User: A glutamate on one of the target's helices meets histidine, asparagine, phenylalanine and lysine side chains from this antibody Fv. The target is a DUF695 domain-containing protein from unclassified Pelagibacteraceae, possibly just one domain of it.

Target: MNFVGTTTYEGTKKDADELYSMFKDDLAKCTSSFEWAHIREGKMIFIANVTDEEKFYALFEDQRSKDWNAKFNAKDEAWKLEKIM

Starting Fv: VH: DVQLQESGPSLVKPSQTLSLTCSVTGDSITSDSWSWIRKFPGNRLEYMGYVSYSGSATYNPSLKSRISITRDTSKNQYYLDLNSVTTEDTATYYCANYKLRYWGQGTLVTVSA VL: DIVLTQSPATLSVTPGNSVSLSCRASQSVAFFLHWYQQKSHESPRLLIKAVPFRASGIPSRFSGSGSGTDFTLSINSVETEDFGMYFCQQNLNLITTFGGGTKLEIK

Predicted complex (target, then binder):
């Protein structure tokens, strides 16, 4: 795994499920592994092994992502991971 | 191969509405979001706004009382209307896709009496 | 309102030498920083997207670096075809902004 991120948003877990459904095929094209979970209502986390960073970054610039973020006042944070073991 | 071409008048009088058309070929207008950008004399670029793949529009707040961006999916075209123009609206106007990868050639619009 | 400040405004260089162009953002734009070249009478051309990725067909002498608020476009061994205007652009928000530009001219 080489990426982790969180999103806080003003919505329900169902709204987050819909976001994942919208992008799951696109994520499969640029990751060899993508796992995500609800932390709580209004917060979710992902961890991924990104194989194509350019395509992965493009998903954050996708108009569908920007529309969802605007609708739910979402704030994204992401970090690159360095494997130590 | 996506191509964009601006069309419209090159001269507009003050207080009138500036209206431009962008014709898109090589892709369906519903598969992307589409922008208008202008370059003023002196090389300053200003992003004006876009019409989304869903047909809704978002505008630069500095223009929002004067600007309208719309589309016609049957003609594969989208449009800029800028109301109440002044000489300060003299610029080269570009159409482009949302990610600003594909640009039209640009069209110079002069606002003068 | 994210302001991008480019420096210098004009950069004179002899072909074959290397240059760096600066873009500073008034607040963090993360990786949402892009670079364009515009030559006289041409449309802007995308060089670098989402730092550091070169757009398709862009020569390897162009490279982008930085993150957050401080970004650099580097041109290694400038060629005569590279003279023109260079703009940075951020698209963190729905409405994008551009820097004021750097003119690259022959010394």
């Amino acid at each position: 795994m080489n990426f982790v991120g969180t999103t806080t948003y003003e919505g329900t877990k169902k709204d987050a499920d819909e976001l994942y459904s919208m992008f799951k095929d696109d994520l499969a094209k640029c990751t060899s592994s993508f796992e995500w979970a609800h932390i709580r209502e209004g917060k979710m986390i992902f961890i991924a092994n990104v194989t194509d960073e350019e395509k992965f970054y493009a998903l954050f610039e996708d108009q569908r992502s920007k529309d969802w973020n605007a609708k739910f006042n979402a704030k994204d944070e992401a970090w690159k991971l360095e494997k130590i073991m | 191969d996506v191509q964009l071409q601006e069309s419209g008048p090159s001269l507009v009088k003050p207080s009138q509405t500036l209206s431009l058309t962008c014709s898109v070929t090589g892709d369906s207008i519903t598969s992307d979001s589409w922008s208008w950008i202008r370059k003023f004399p002196g090389n300053r670029l200003e992003y004006m706004g876009y019409v989304s793949y869903s047909g809704s529009a978002t505008y630069n707040p500095s223009l929002k009382s004067r600007i309208s961006i719309t589309r016609d999916t049957s003609k594969n075209q989208y449009y800029l209307d800028l109301n109440s123009v002044t000489t300060e609206d003299t610029a080269t106007y570009y159409c482009a896709n949302y990610k600003l990868r594909y640009w039209g050639q640009g069209t110079l619009v002069t606002v003068s009496a | 309102d994210i302001v991008l400040t480019q420096s210098p405004a004009t950069l004179s260089v002899t072909p074959g030498n290397s240059v760096s162009l600066s873009c500073r953002a008034s607040q963090s734009v993360a990786f949402f920083l892009h670079w364009y070249q515009q030559k006289s009478h041409e449309s802007p051309r995308l060089l670098i997207k989402a730092v550091p990725f070169r757009a398709s067909g862009i020569p390897s002498r162009f490279s982008g670096s930085g993150s957050g608020t401080d970004f650099t476009l580097s041109i290694n061994s400038v060629e005569t075809e590279d003279f023109g205007m260079y703009f940075c652009q951020q698209n963190l928000n729905l409405i994008t902004t551009f820097g004021g530009g750097t003119k690259l001219e022959i010394k």

What surrounds that glutamate?

Model: It is target E61, in a largely helical site with acidic E53, E54 and D67, aromatic Y57 and F60, polar Q63 and basic K66. VL covers the stretch from E53 to K66, while VH gathers around Q63. Numbering runs sequentially along each chain. All structures and binding outcomes here are computed, with no affinity measurements behind them.

User: With the starting Fv as the baseline, what does VH S33A+S52P do? Both serines only graze target Q63.

Model: The pair is predicted to diminish binding, and the variant has no reliable pose. Proline may distort CDR-H2, but its effect cannot be separated from the alanine's.

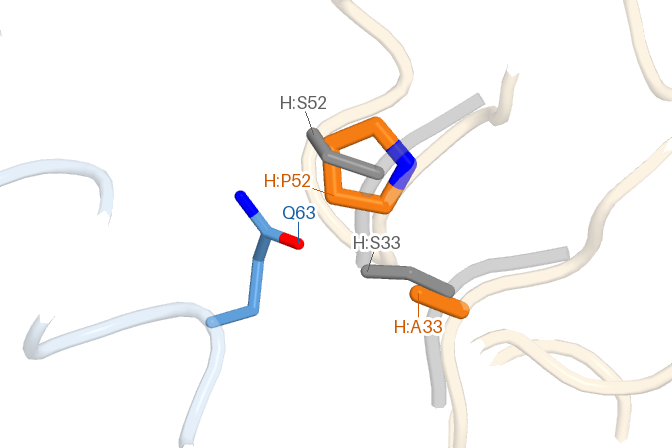
VH S33A+S52P near target Q63, overlaid on the baseline pose, with old side chains gray, new ones orange and target residues blue. Dashes in these pictures mark polar contacts in a single prediction; the discussion ignores those that don't recur across predictions.

User: And VL F32Y+N93L? F32 rests against target F60 and E61, and N93 brushes K66.

Model: Predicted binding is essentially unchanged, so the baseline stays. Y32 keeps the same packing, and L93 hydrogen-bonds to K66 through the backbone, which needs no particular side chain.

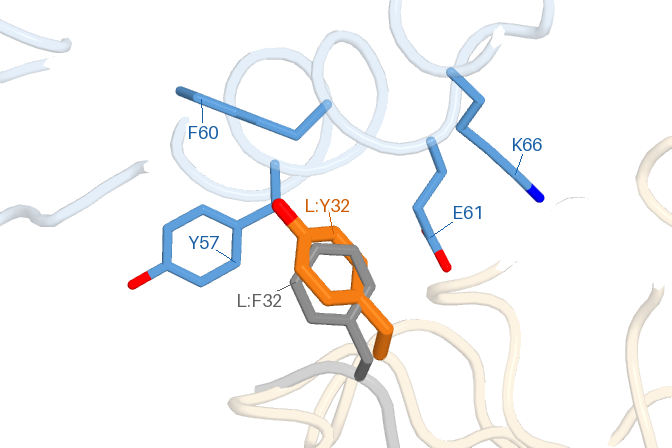
VL F32Y with target Y57, F60, E61 and K66.

User: VH Y53 lies against target Q63 and R64 and hydrogen-bonds to D67. What about Y53F?

Model: It is predicted to diminish binding, with no dependable pose. Only the hydroxyl is removed, so its bond to D67 probably helps anchor this baseline.

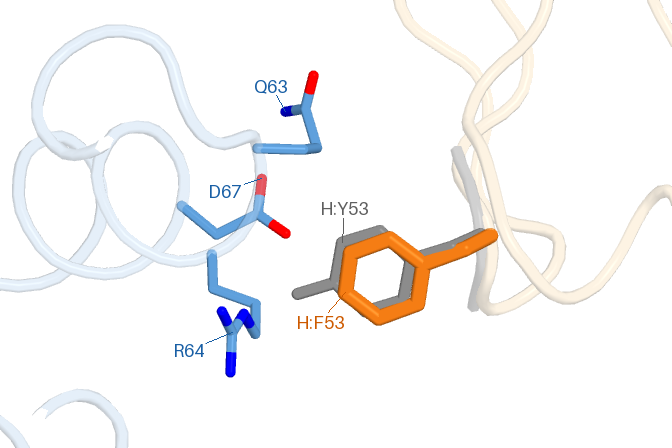
VH Y53F overlaid on the baseline pose, beside target Q63, R64 and D67.

User: How does VH S33Y+Y98D fare? S33 skims target Q63, while Y98 packs against it and hydrogen-bonds to it.

Model: The prediction is diminished binding and an uncertain pose. Tyrosine could crowd position 33, or aspartate could be a poor replacement for a ring near an acidic surface.

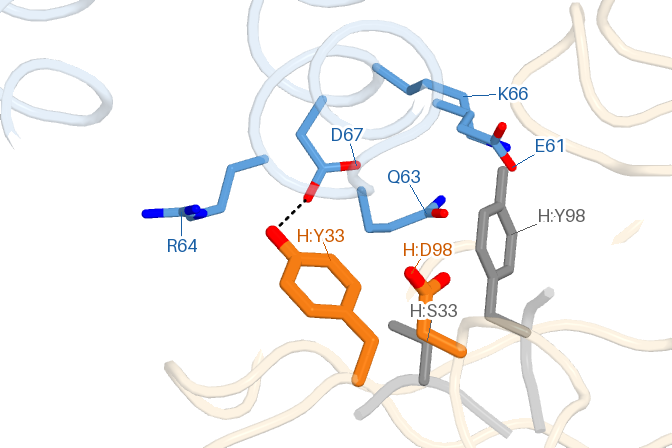
VH S33Y+Y98D with target E61, Q63, R64, K66 and D67.

User: What of VH Y53S + VL N91D? Y53 meets target Q63, R64 and D67; N91 hydrogen-bonds to E61 and, by a backbone bond, to K66.

Model: This too is predicted to diminish binding, and no pose is trustworthy. Serine likely cannot match tyrosine's reach, and aspartate swaps a hydrogen-bond donor for a negative charge beside E61. Either could be responsible.

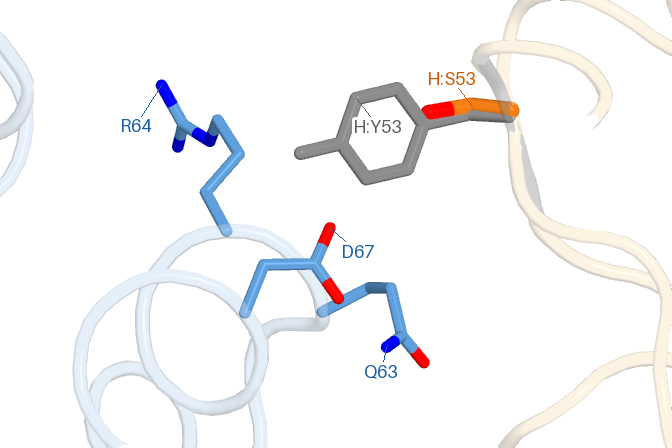
VH Y53S overlaid on the baseline pose, beside target Q63, R64 and D67.

User: Take VL F31I+V51F. F31 sits against target Y57 and F60, and V51 has no stable contact.

Model: Together they are predicted to boost binding, and both enter the baseline. I31 touches only Y57, and F51 makes no lasting contact. Elsewhere, VH Y98 and VL N91 gain hydrogen bonds to K66 and N91 packs against E61, while VH Y50 loses its bond to Q63 and VH Y53 its packing there. The interface may settle differently, but neither substitution's own contacts explain the gain.

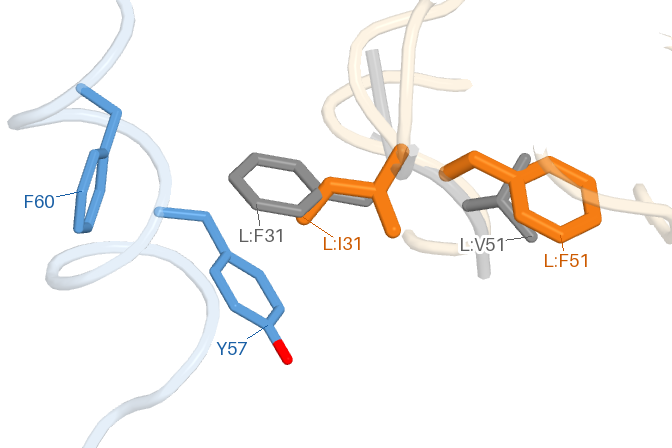
VL F31I+V51F with target Y57 and F60.

User: VL N93 now has a backbone hydrogen bond to target K66. What happens with N93G?

Model: Predicted binding holds level, and the baseline keeps asparagine. Glycine retains the bond, and VL F51 picks up packing against Y57. As with leucine earlier, the side chain at 93 seems to matter little.

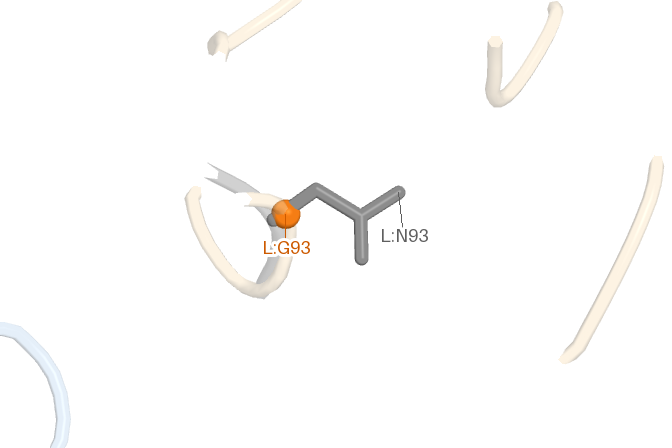
VL N93G, with no target residue near enough to draw.

User: VL P52 has no consistent target contact. What does P52K do?

Model: It is predicted to boost binding and joins the baseline. The lysine forms a salt bridge with target E53, which apparently outweighs the like charge of nearby target K80. VL A50 also settles against Y57, while VL K49 loses its packing against E54.

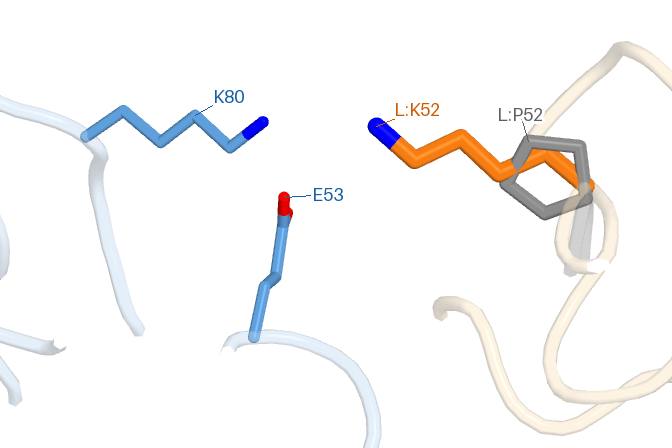
VL P52K with target E53 and K80.

User: How about VL I31F+F32Y? I31 touches target Y57, and F32 touches F60 and E61.

Model: A boost in binding is predicted, and both are carried forward. The restored F31 spans Y57 and F60 again, and Y32 adds K66 to its packing. VL K49 regains packing against E54 and VL L92 its backbone bond to K66, while the contacts that VH Y98 and VL N91 gained with F31I+V51F disappear. Broader aromatic coverage plausibly helps, though neither substitution is tested alone.

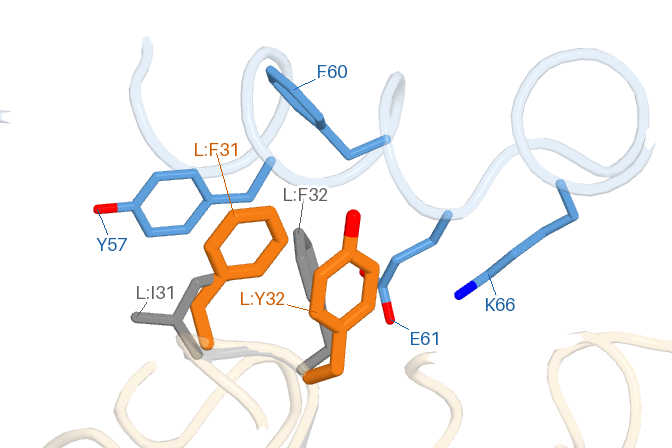
VL I31F+F32Y with target Y57, F60, E61 and K66.

User: VH S52 makes no steady contact in this baseline. What about S52I?

Model: Isoleucine is predicted to boost binding and is kept. It packs against target Q63, while VH Y53 gives up packing against Q63 and R64, and VL K49 against E54. A branched side chain may cover Q63 better than serine without the backbone restriction of the proline tried earlier.

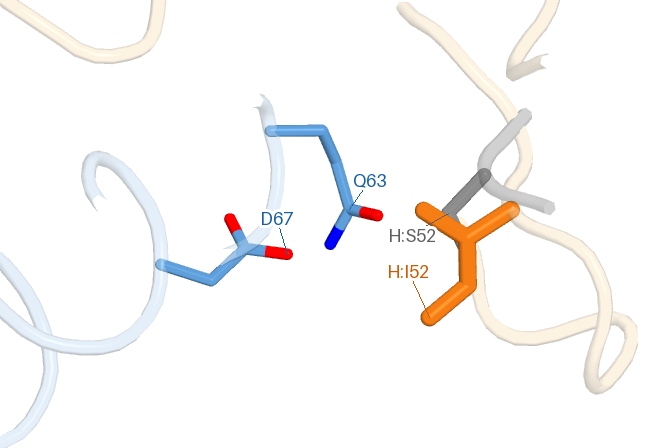
VH S52I with target Q63 and D67.

User: VH Y98 also leans on target Q63. What does Y98H do?

Model: It is predicted to diminish binding sharply. Histidine keeps the packing and hydrogen-bonds to Q63, and VH Y50 also gains contacts there. But Y50 loses its bond to D67, and VH K99 loses both its bond to the A58 backbone and its packing against E61. Tyrosine's larger ring may hold these neighbours in place.

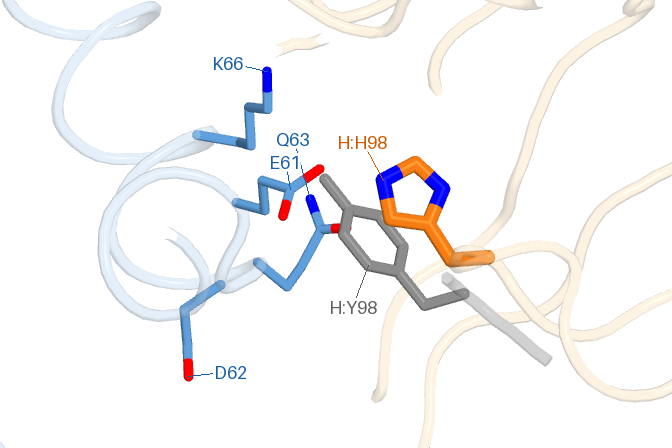
VH Y98H with target E61, D62, Q63 and K66.

User: And VH Y98E + VL N91Y? Y98 rests on target Q63, and N91 bonds to E61 and K66.

Model: Predicted binding is greatly diminished, with no credible pose. Glutamate brings negative charge near target E61 and D62, and tyrosine may be too bulky for the asparagine's place. Their shares of the loss are unknown.

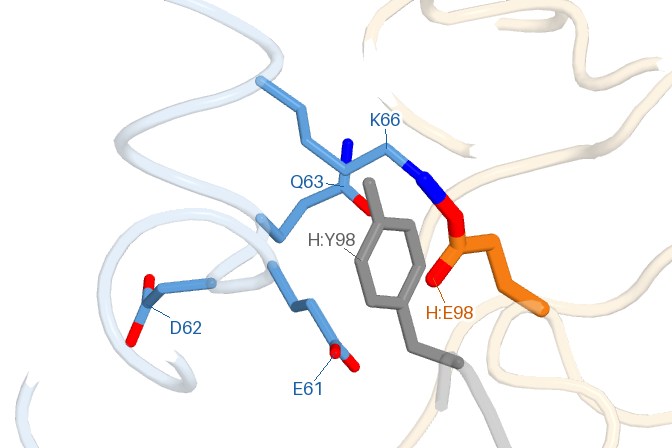
VH Y98E with target E61, D62, Q63 and K66.

User: VL L92 has a backbone hydrogen bond to target K66. How does L92D fare?

Model: It is predicted to diminish binding substantially. The backbone bond survives, but no salt bridge to K66 appears. VL N91 loses its bond to E61, and VH K99 its contacts with A58 and E61. The added negative charge probably unsettles the arrangement around E61.

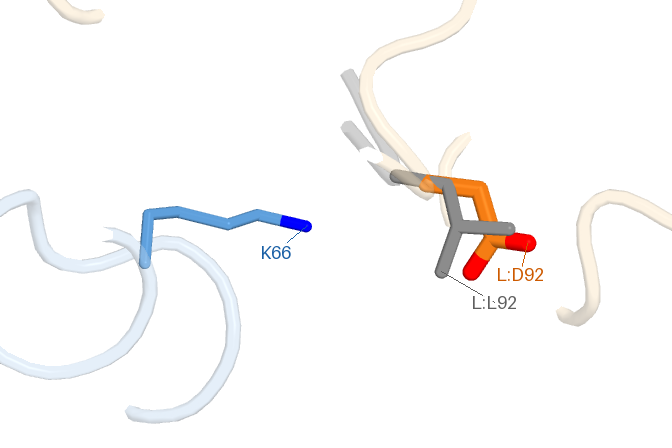
VL L92D with target K66.

User: VL F51 only grazes target Y57. What about F51M?

Model: No real change in binding is predicted, so phenylalanine stays. Methionine touches Y57 just as lightly, suggesting that this peripheral position needs no ring.

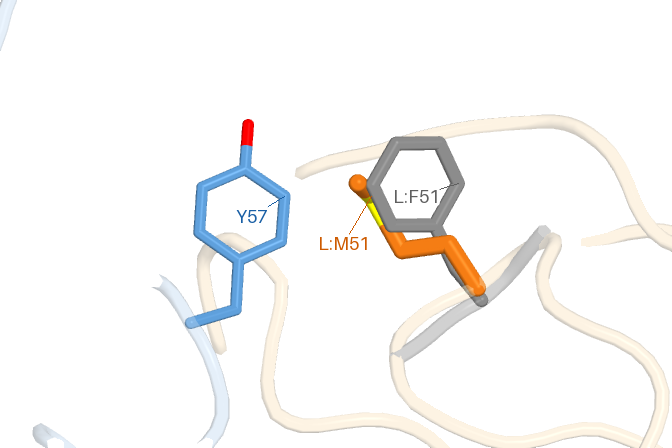
VL F51M with target Y57.

User: What does VH Y98M do, given that the tyrosine packs against target Q63?

Model: Methionine is predicted to diminish binding markedly. It still lies against Q63, yet the bonds from VH Y50 to D67 and from VH K99 to the A58 backbone vanish, as with histidine. Touching Q63 seems insufficient without tyrosine's shape.

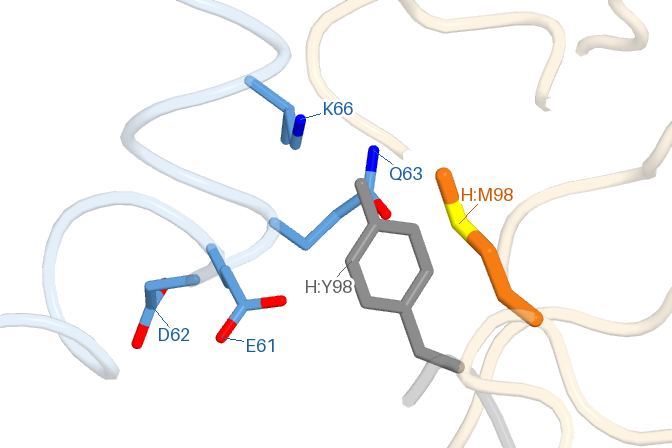
VH Y98M with target E61, D62, Q63 and K66.

User: Which design comes out best overall?

Model: The one carrying VH S52I and VL F32Y+V51F+P52K. It is predicted to bind far better than the starting Fv, with a confidently modelled interface.

Final Fv: VH: DVQLQESGPSLVKPSQTLSLTCSVTGDSITSDSWSWIRKFPGNRLEYMGYVIYSGSATYNPSLKSRISITRDTSKNQYYLDLNSVTTEDTATYYCANYKLRYWGQGTLVTVSA VL: DIVLTQSPATLSVTPGNSVSLSCRASQSVAFYLHWYQQKSHESPRLLIKAFKFRASGIPSRFSGSGSGTDFTLSINSVETEDFGMYFCQQNLNLITTFGGGTKLEIK

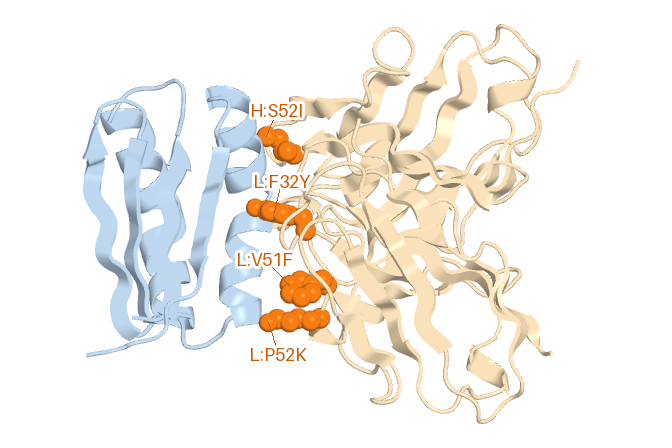
The final complex, with the target pale blue, the Fv pale orange and side chains that differ from the start as orange spheres.

User: So what does this target want from a binder?

Model: The predictions favor hydrogen-bond donors at target E61, supplied by VL H34 and N91, with VH K99 alongside bonding to the A58 backbone. They favor lysines at VL 49 and 52 for target E54 and E53, and aromatic rings at VL 31, 32 and 53 over Y57 and F60. Target Q63 suits isoleucine at VH 52 and tyrosine at VH 98, while D67 takes a hydrogen bond from VH Y50. Target K66 is held by backbone bonds from VL 91 and 92 and by packing from VL L94.

VL 51 and 93 tolerate the alternatives tried. The predictions argue against replacing VH Y98, and against removing the VH Y53 hydroxyl, though that is tested only in the starting Fv. They also disfavor acidic side chains around target E61 and K66: every variant that adds one loses predicted binding, with VL L92D showing this on its own.